# Mutating a minibinder against an Aquimarina CHRD domain-containing protein

The target is a CHRD domain-containing protein from Aquimarina algiphila, or possibly one domain of it.

Target sequence: MKKLLLFLTITIAFCYSCNNDDDEPNVIKQEFVLEEVNNSGIKGLVSIVKSATDYTFFTIILEGTSSGNLYPTHIYNDSLTDDGNIAFSLSEAYRREGDKVAISSTPFSPIDKGDSFFVMTYDELINFDGHVKILKSESDPTVVAQGNIGINAQ

Starting binder: EFRFPPLAQALRSKDGFPIEFSKKAAKALRKLSKSEDGSAVTLSKEDLKMEIPDEYSSKNFGFAFEFDGKNYLAEFSGSTDTYTVVAL

In silico complex, binder last:
């Protein structure tokens, strides 16, 4: 009787002592602000995310957008003040019907694997000498939001 | 071997960019958005359904999406037919 109760108690304690919460990976990310320009009503952020597979996702999140519109997005060289040339043409931001934001994510590979991905590490992206501009539409290059990234952000 | 073609651009040319979530997926995403530890959740193709262009059907890919006012990043593995999802 006591041995059975002790056995059951040990079995329950062993099952309850399974702990895996501390082993889950933390998401490595850094964020930069995109400010409204030209009275667009559009603003948001850049979220640079290092994935569990060591790829880096350059994510654009925009508020005040129109559902169904494609917002061209680019990374430019240099600060907003110096305003260099386009470095990377990103996936357009898109707002699905019923969503609050337009969103996109562009993958960057840490090494050249012979695919069509841009090649840049997480550390290179979060320290990039550049800025981001969001355009009104594919046919209208008016800038609706912008912000410094990497070394140009404070 | 992972390859991440620009799937999101191809999907945005389609009307609606539809993503359907099971009850299990919705519960998991809501729990994930409240976590501050950067954990991930694994979802099956039955739990997160989306129309994928044929050129991506056997490939790994990633995309960002909104659910219930929160933003997420999903990576699909063609070898396991599963999504690994983190909150943004």
């Amino acid at each position: 009787m006591k041995k059975l109760l002790l056995f059951l108690t040990i079995t329950i304690a062993f099952c309850y002592s399974c702990n895996n919460d501390d082993d889950e990976p933390n998401v490595i990310k850094q964020e930069f602000v995109l400010e409204e320009v030209n009275n667009s009503g559009i603003k948001g952020l850049v979220s640079i995310v290092k994935s569990a597979t060591d790829y880096t996702f350059f994510t654009i999140i925009l508020e005040g957008t129109s559902s169904g519109n494609l917002y061209p997005t680019h990374i430019y060289n240099d600060s907003l003040t110096d305003d260099g040339n386009i470095a990377f043409s990103l996936s357009e931001a898109y707002r699905r019907e019923g969503d609050k934001v337009a969103i996109s994510s562009t993958p960057f590979s840490p090494i050249d694997k012979g695919d069509s991905f841009f090649v840049m590490t997480y550390d290179e992206l979060i320290n990039f000498d550049g800025h981001v501009k969001i355009l009104k539409s594919e046919s209208d290059p008016t800038v609706v939001a912008q912000g410094n990234i990497g070394i140009n952000a404070q | 071997e992972f390859r991440f073609p620009p799937l999101a651009q191809a999907l945005r040319s389609k009307d609606g960019f539809p993503i359907e979530f099971s009850k299990k997926a919705a519960k998991a995403l809501r729990k994930l958005s409240k976590s501050e530890d950067g954990s991930a959740v694994t979802l099956s193709k039955e739990d997160l359904k989306m129309e994928i262009p044929d050129e991506y059907s056997s490939k790994n890919f990633g995309f960002a999406f909104e659910f219930d006012g929160k933003n997420y990043l999903a990576e699909f593995s063609g070898s396991t037919d599963t999504y690994t999802v983190v909150a943004l």

All structures and outcomes here are computational predictions of the binding interface, not measurements.

## Step 1: R12Q and L88W

Binder Arg12, in the first helix, lay against target Leu70, Glu92 and Tyr94 and hydrogen-bonded to Glu92's backbone. The binder's terminal Leu88 grazed target strand residues including Val49 and Ile61.

Predicted affinity fell sharply, and no reliable binding pose emerged. Tryptophan may have been too bulky, though either mutation could be responsible.

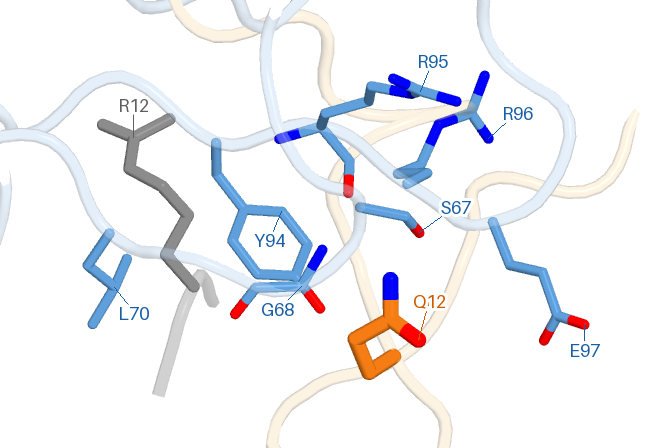
R12Q overlaid on the earlier pose near target Leu70 and Tyr94, with the old side chain gray, the new orange and target residues blue. In every panel, a dashed line is a polar contact in that particular model; the text counts only contacts that most of the models share.

## Step 2: A64L and E75A

On the binder's strands, Ala64 touched target Ile103, while Glu75 hydrogen-bonded to target Ser51 and Thr53 and rested against Phe57.

This was a far poorer predicted binder, with no trustworthy placement. Alanine cannot make Glu75's side-chain hydrogen bonds, and leucine may have crowded a spot suited to something small.

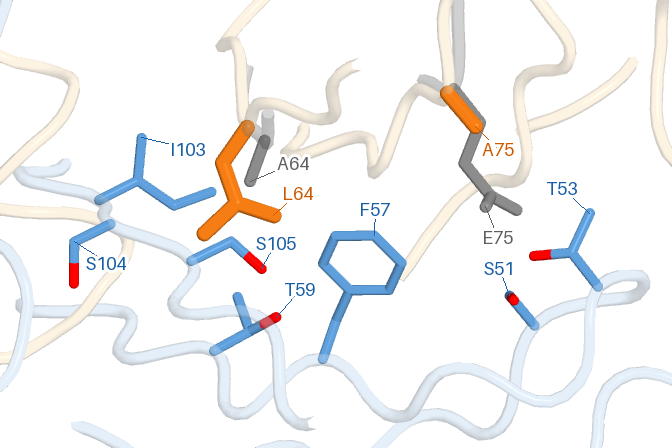
E75A and A64L overlaid on the earlier pose, near target Ser51, Thr53, Phe57 and Ile103.

## Step 3: S13K and T84S

Neither Ser13, in the binder's first helix, nor Thr84, on its fourth strand, had a consistent target contact.

The pair was predicted to strengthen binding and became the incumbent. Neither new residue made a steady contact, so direct interactions do not explain the gain.

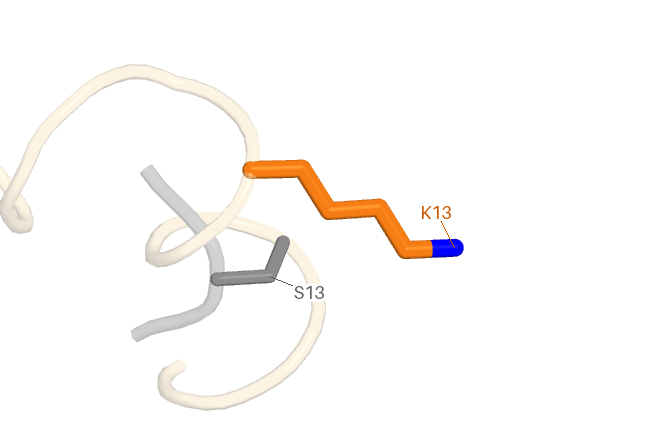
S13K, with no target residue close enough to draw.

## Step 4: R12I and P18E

In the incumbent, Arg12 touched target Leu70 and formed a salt bridge with target Glu138. Pro18, in a binder loop, had no regular partner.

Predicted affinity rose, and both mutations were carried forward. Ile12 nestled against target Leu70 and Tyr94, while Glu18 stayed unengaged. Binder Lys13 gained a salt bridge to target Glu92, Gln9 a hydrogen bond to target Ser91, and Pro6 a contact with target Pro107. Isoleucine plausibly suited the hydrophobic patch, with lysine handling the nearby acids, but Glu18 may also have contributed.

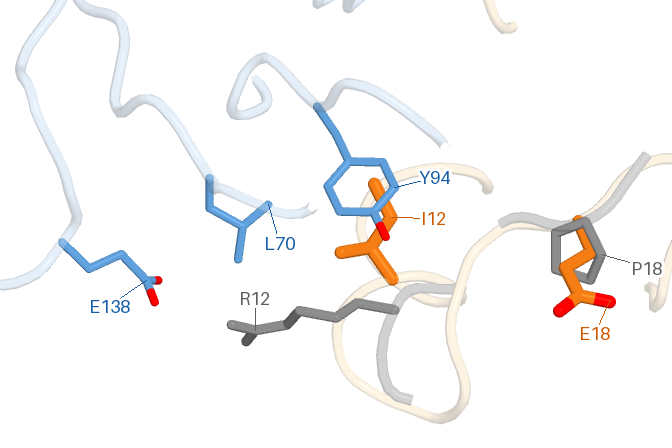
R12I and P18E, with target Leu70, Tyr94 and Glu138.

## Step 5: F4E and L73W

Binder Phe4, in the opening loop, leaned on target Ser116. Leu73, on the binder's third strand, sat against target Val49 and Phe57.

These mutations were expected to reduce affinity greatly. Glu4 found no stable partner, and Trp73 traded Val49 for target Ser105 and Pro107. The binder shifted, breaking Glu75's hydrogen bond to target Ser51, perhaps to accommodate the larger ring.

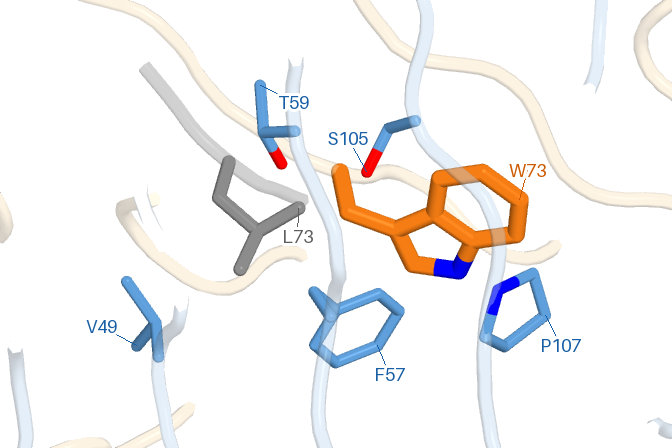
L73W among target Val49, Phe57, Ser105 and Pro107.

## Step 6: F4H and A8M

Phe4, the binder's contact with target Ser116, changed alongside helical Ala8, which had no steady partner.

The variant was a poorer predicted binder. Neither new side chain engaged the target, and binder Pro6 left target Pro107 while Gln9 lost hydrogen bonds to target Ser91 and Glu92. Phenylalanine may help seat this end of the binder.

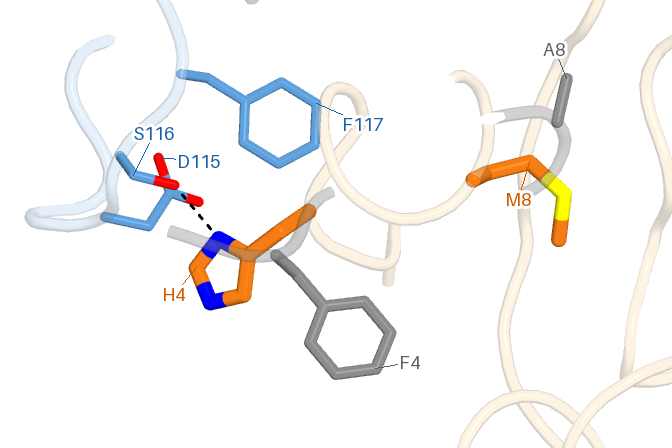
F4H and A8M near target Asp115, Ser116 and Phe117, with the old binder overlaid on the new pose.

## Step 7: D15K and F17P

Asp15, in the binder's first helix, made no lasting target contact. Loop residue Phe17 lay against target Arg96.

Predicted affinity dropped steeply. Lys15 found no partner, Pro17 only brushed Arg96, and the binder moved, losing its Phe4 and Pro6 contacts. Proline probably could not replace an aromatic face against arginine, and may have distorted the loop.

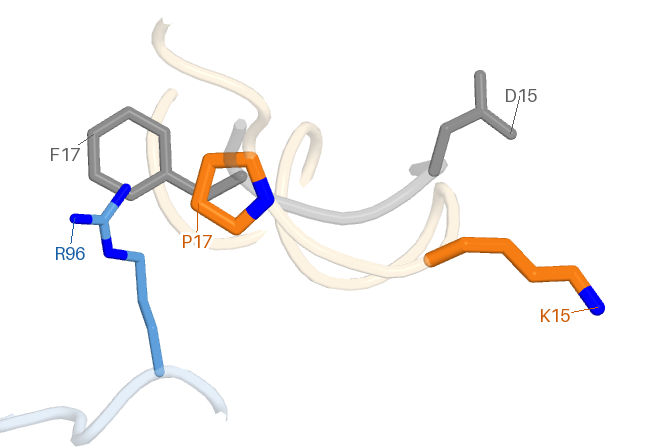
F17P and D15K with target Arg96, the old binder overlaid on the new pose.

## Step 8: Q9N and E75H

Gln9, in the binder's first helix, hydrogen-bonded to target Ser91 and Glu92. Binder Glu75 did likewise with target Ser51 and Thr53.

The combination was predicted to impair binding severely. In a shifted pose, Asn9 touched target Leu70 instead, and His75 kept the Thr53 bond but lost Ser51. A carboxylate may bridge those two hydroxyls better than histidine can.

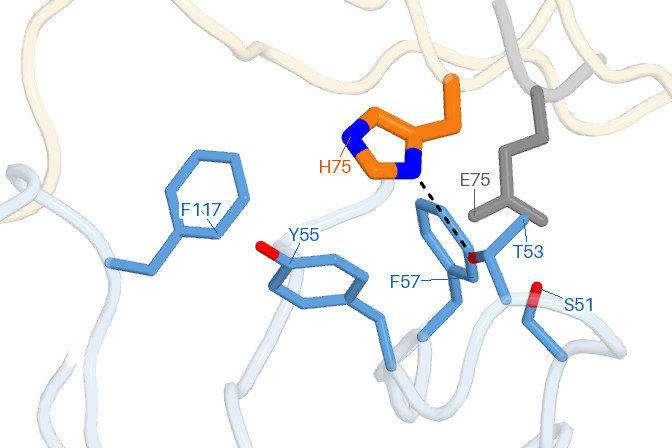
E75H near target Ser51, Thr53, Tyr55 and Phe57.

## Step 9: R3W and F17I

Arg3, in the binder's opening loop, had no consistent contact, whereas Phe17 met target Arg96.

Binding was predicted to weaken. Trp3 skimmed target Phe117, Ile17 lost Arg96, and the pose changed. As with proline, this suggests that position 17 benefits from an aromatic ring, although neither replacement was tested alone.

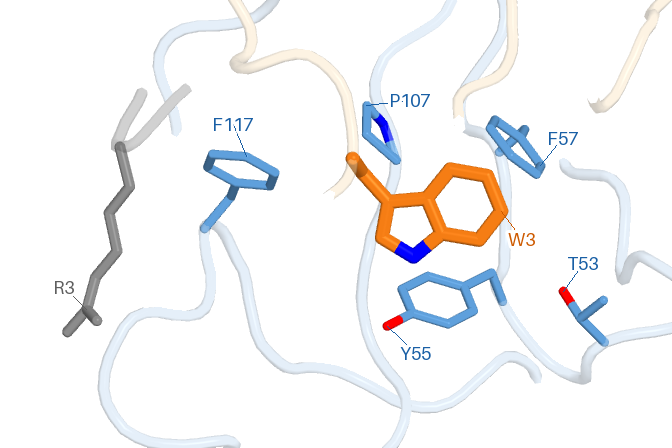
R3W near target Tyr55, Phe57 and Phe117, with the old binder overlaid on the new pose.

## Step 10: F4Q and P6R

In the binder's opening loop, Phe4 touched target Ser116 and Pro6 touched target Pro107.

Predicted affinity fell. Gln4 hydrogen-bonded to Ser116, but Arg6 left Pro107 and only grazed target Ser91, and binder Gln9 lost hydrogen bonds. One new polar contact apparently did not make up for two nonpolar side chains.

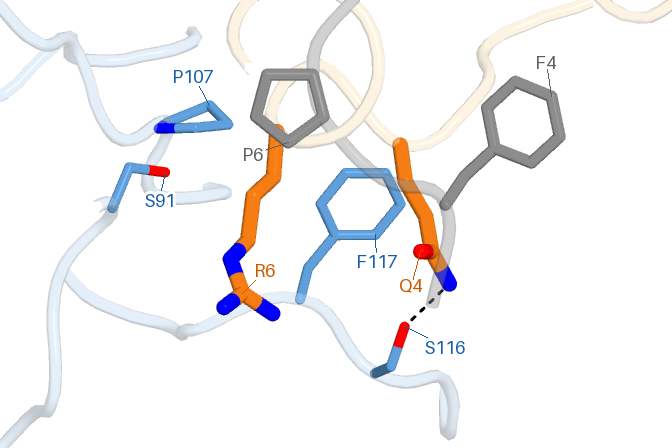
F4Q and P6R near target Ser91, Pro107 and Ser116, with the old binder overlaid on the new pose.

## Step 11: I19Y and F65V

Binder loop residue Ile19 lightly touched target Arg96, and Phe65, on the second strand, was similarly marginal to target Ile103.

The result was a much poorer predicted binder. Tyr19 lay against Arg96 and hydrogen-bonded to it, while Val65 lost contact. The pose shifted and binder Phe17 came off Arg96, so tyrosine may have displaced a useful neighbor.

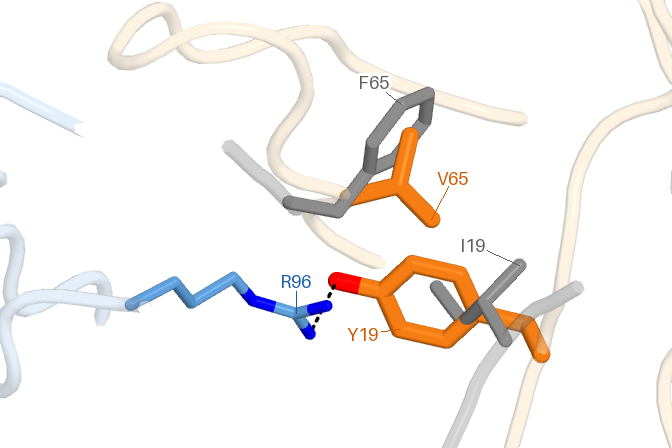
I19Y and F65V with target Arg96, the old binder overlaid on the new pose.

## Step 12: R3H and I19Y

Binder Ile19, at the edge of target Arg96, again became tyrosine, this time with a change at the unengaged Arg3.

Predicted affinity plunged, even though His3 met target Asp115 and Tyr19 again bonded to Arg96. The contacts do not explain this, but tyrosine's presence in both losses makes it the likelier cause.

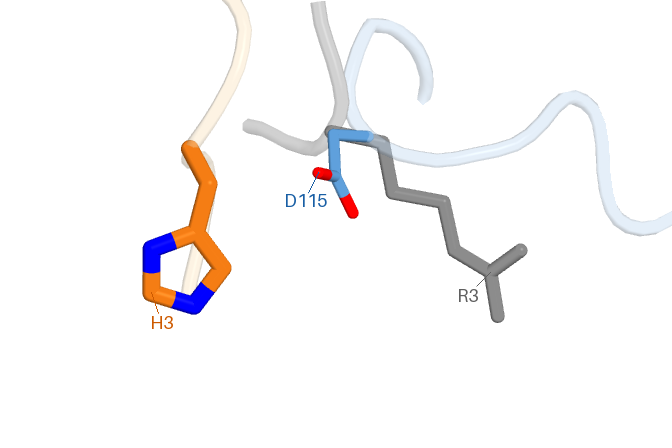
R3H beside target Asp115, with the old binder overlaid on the new pose.

## Step 13: K13S and F65M

Binder Lys13 formed salt bridges with target Glu92 and Glu138, while Phe65 just reached target Ile103.

The pair was expected to reduce affinity. Ser13 only skimmed target Tyr94, and Met65 stayed peripheral. Losing a positive charge between two acids is a plausible cause, consistent with step 3.

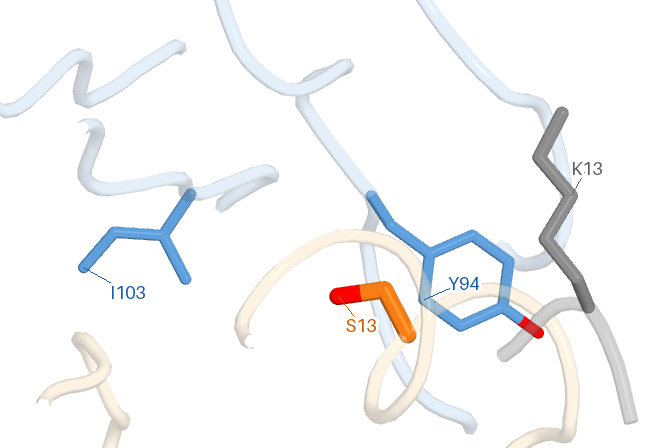
K13S with target Tyr94 and Ile103, the old binder overlaid on the new pose.

## Step 14: E66M and E75I

Glu66, on the binder's second strand, hydrogen-bonded through its backbone to target Arg96 and also bonded to the backbones of target Lys100 and Val101, despite the like charge of nearby Asp99. Binder Glu75 linked target Ser51 and Thr53.

Binding was predicted to weaken drastically, leaving no dependable pose. Hydrophobic replacements probably stripped hydrogen bonds from both sites.

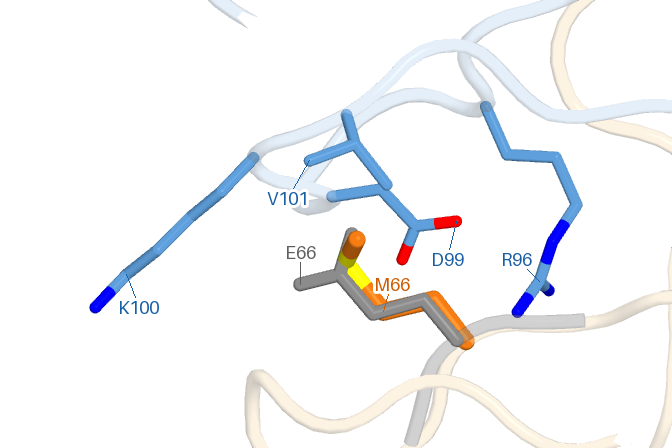
E66M overlaid on the earlier pose, beside target Arg96, Asp99, Lys100 and Val101.

## Step 15: R3N and Q9L

Binder Arg3 had no steady partner, while Gln9 hydrogen-bonded to target Ser91 and Glu92.

Predicted affinity was essentially unchanged, and the incumbent stayed. Asn3 made no stable contact, Leu9 brushed target Leu70, Ser91 and Glu92, and binder Pro6 picked up Ser91. Gln9's hydrogen bonds therefore appear dispensable.

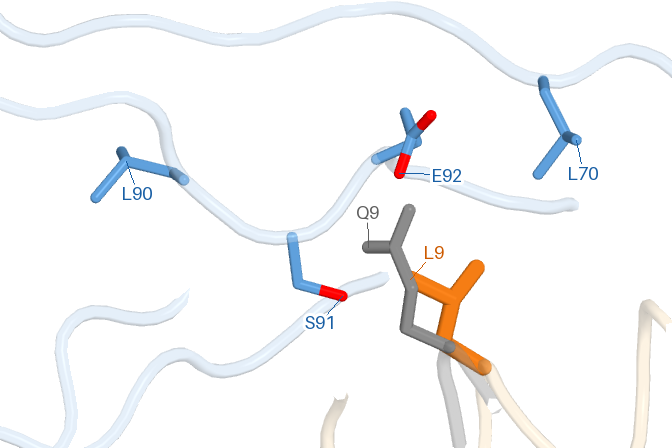
Q9L near target Leu70, Ser91 and Glu92.

## The final design and what the target wants

The best design came from step 4. It carried R12I, S13K, P18E and T84S, had a confidently modelled interface, and was a better predicted binder than the start.

Final binder: EFRFPPLAQALIKKDGFEIEFSKKAAKALRKLSKSEDGSAVTLSKEDLKMEIPDEYSSKNFGFAFEFDGKNYLAEFSGSTDTYSVVAL

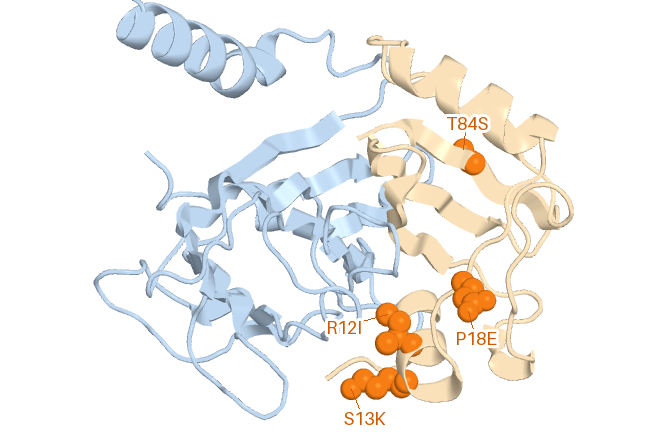
The final complex, with the target pale blue, the binder pale orange and the mutated side chains as orange spheres.

Mutations always came in pairs, so single-position preferences are inferences. On the binder's helix, the predictions favor hydrophobic Ile12 against target Leu70 and Tyr94, and positive Lys13 between target Glu92 and Glu138. Position 9 seems more forgiving. In the binder's loops, they favor aromatic Phe17 against target Arg96, and nonpolar Phe4 and Pro6 at target Ser116 and Pro107.

On the binder's strands, they favor small Ala64 at target Ile103, medium-sized Leu73 at target Val49 and Phe57, and hydrogen-bonding glutamates at 66 and 75, facing the target's Lys100 loop and its Ser51 and Thr53. Binder Asn71 and Val86 also made contacts but were never varied.

The predictions argue against replacing Glu75 or Phe4, and against adding bulk at binder positions 19, 64, 73 or 88, even where a larger side chain offers new contacts.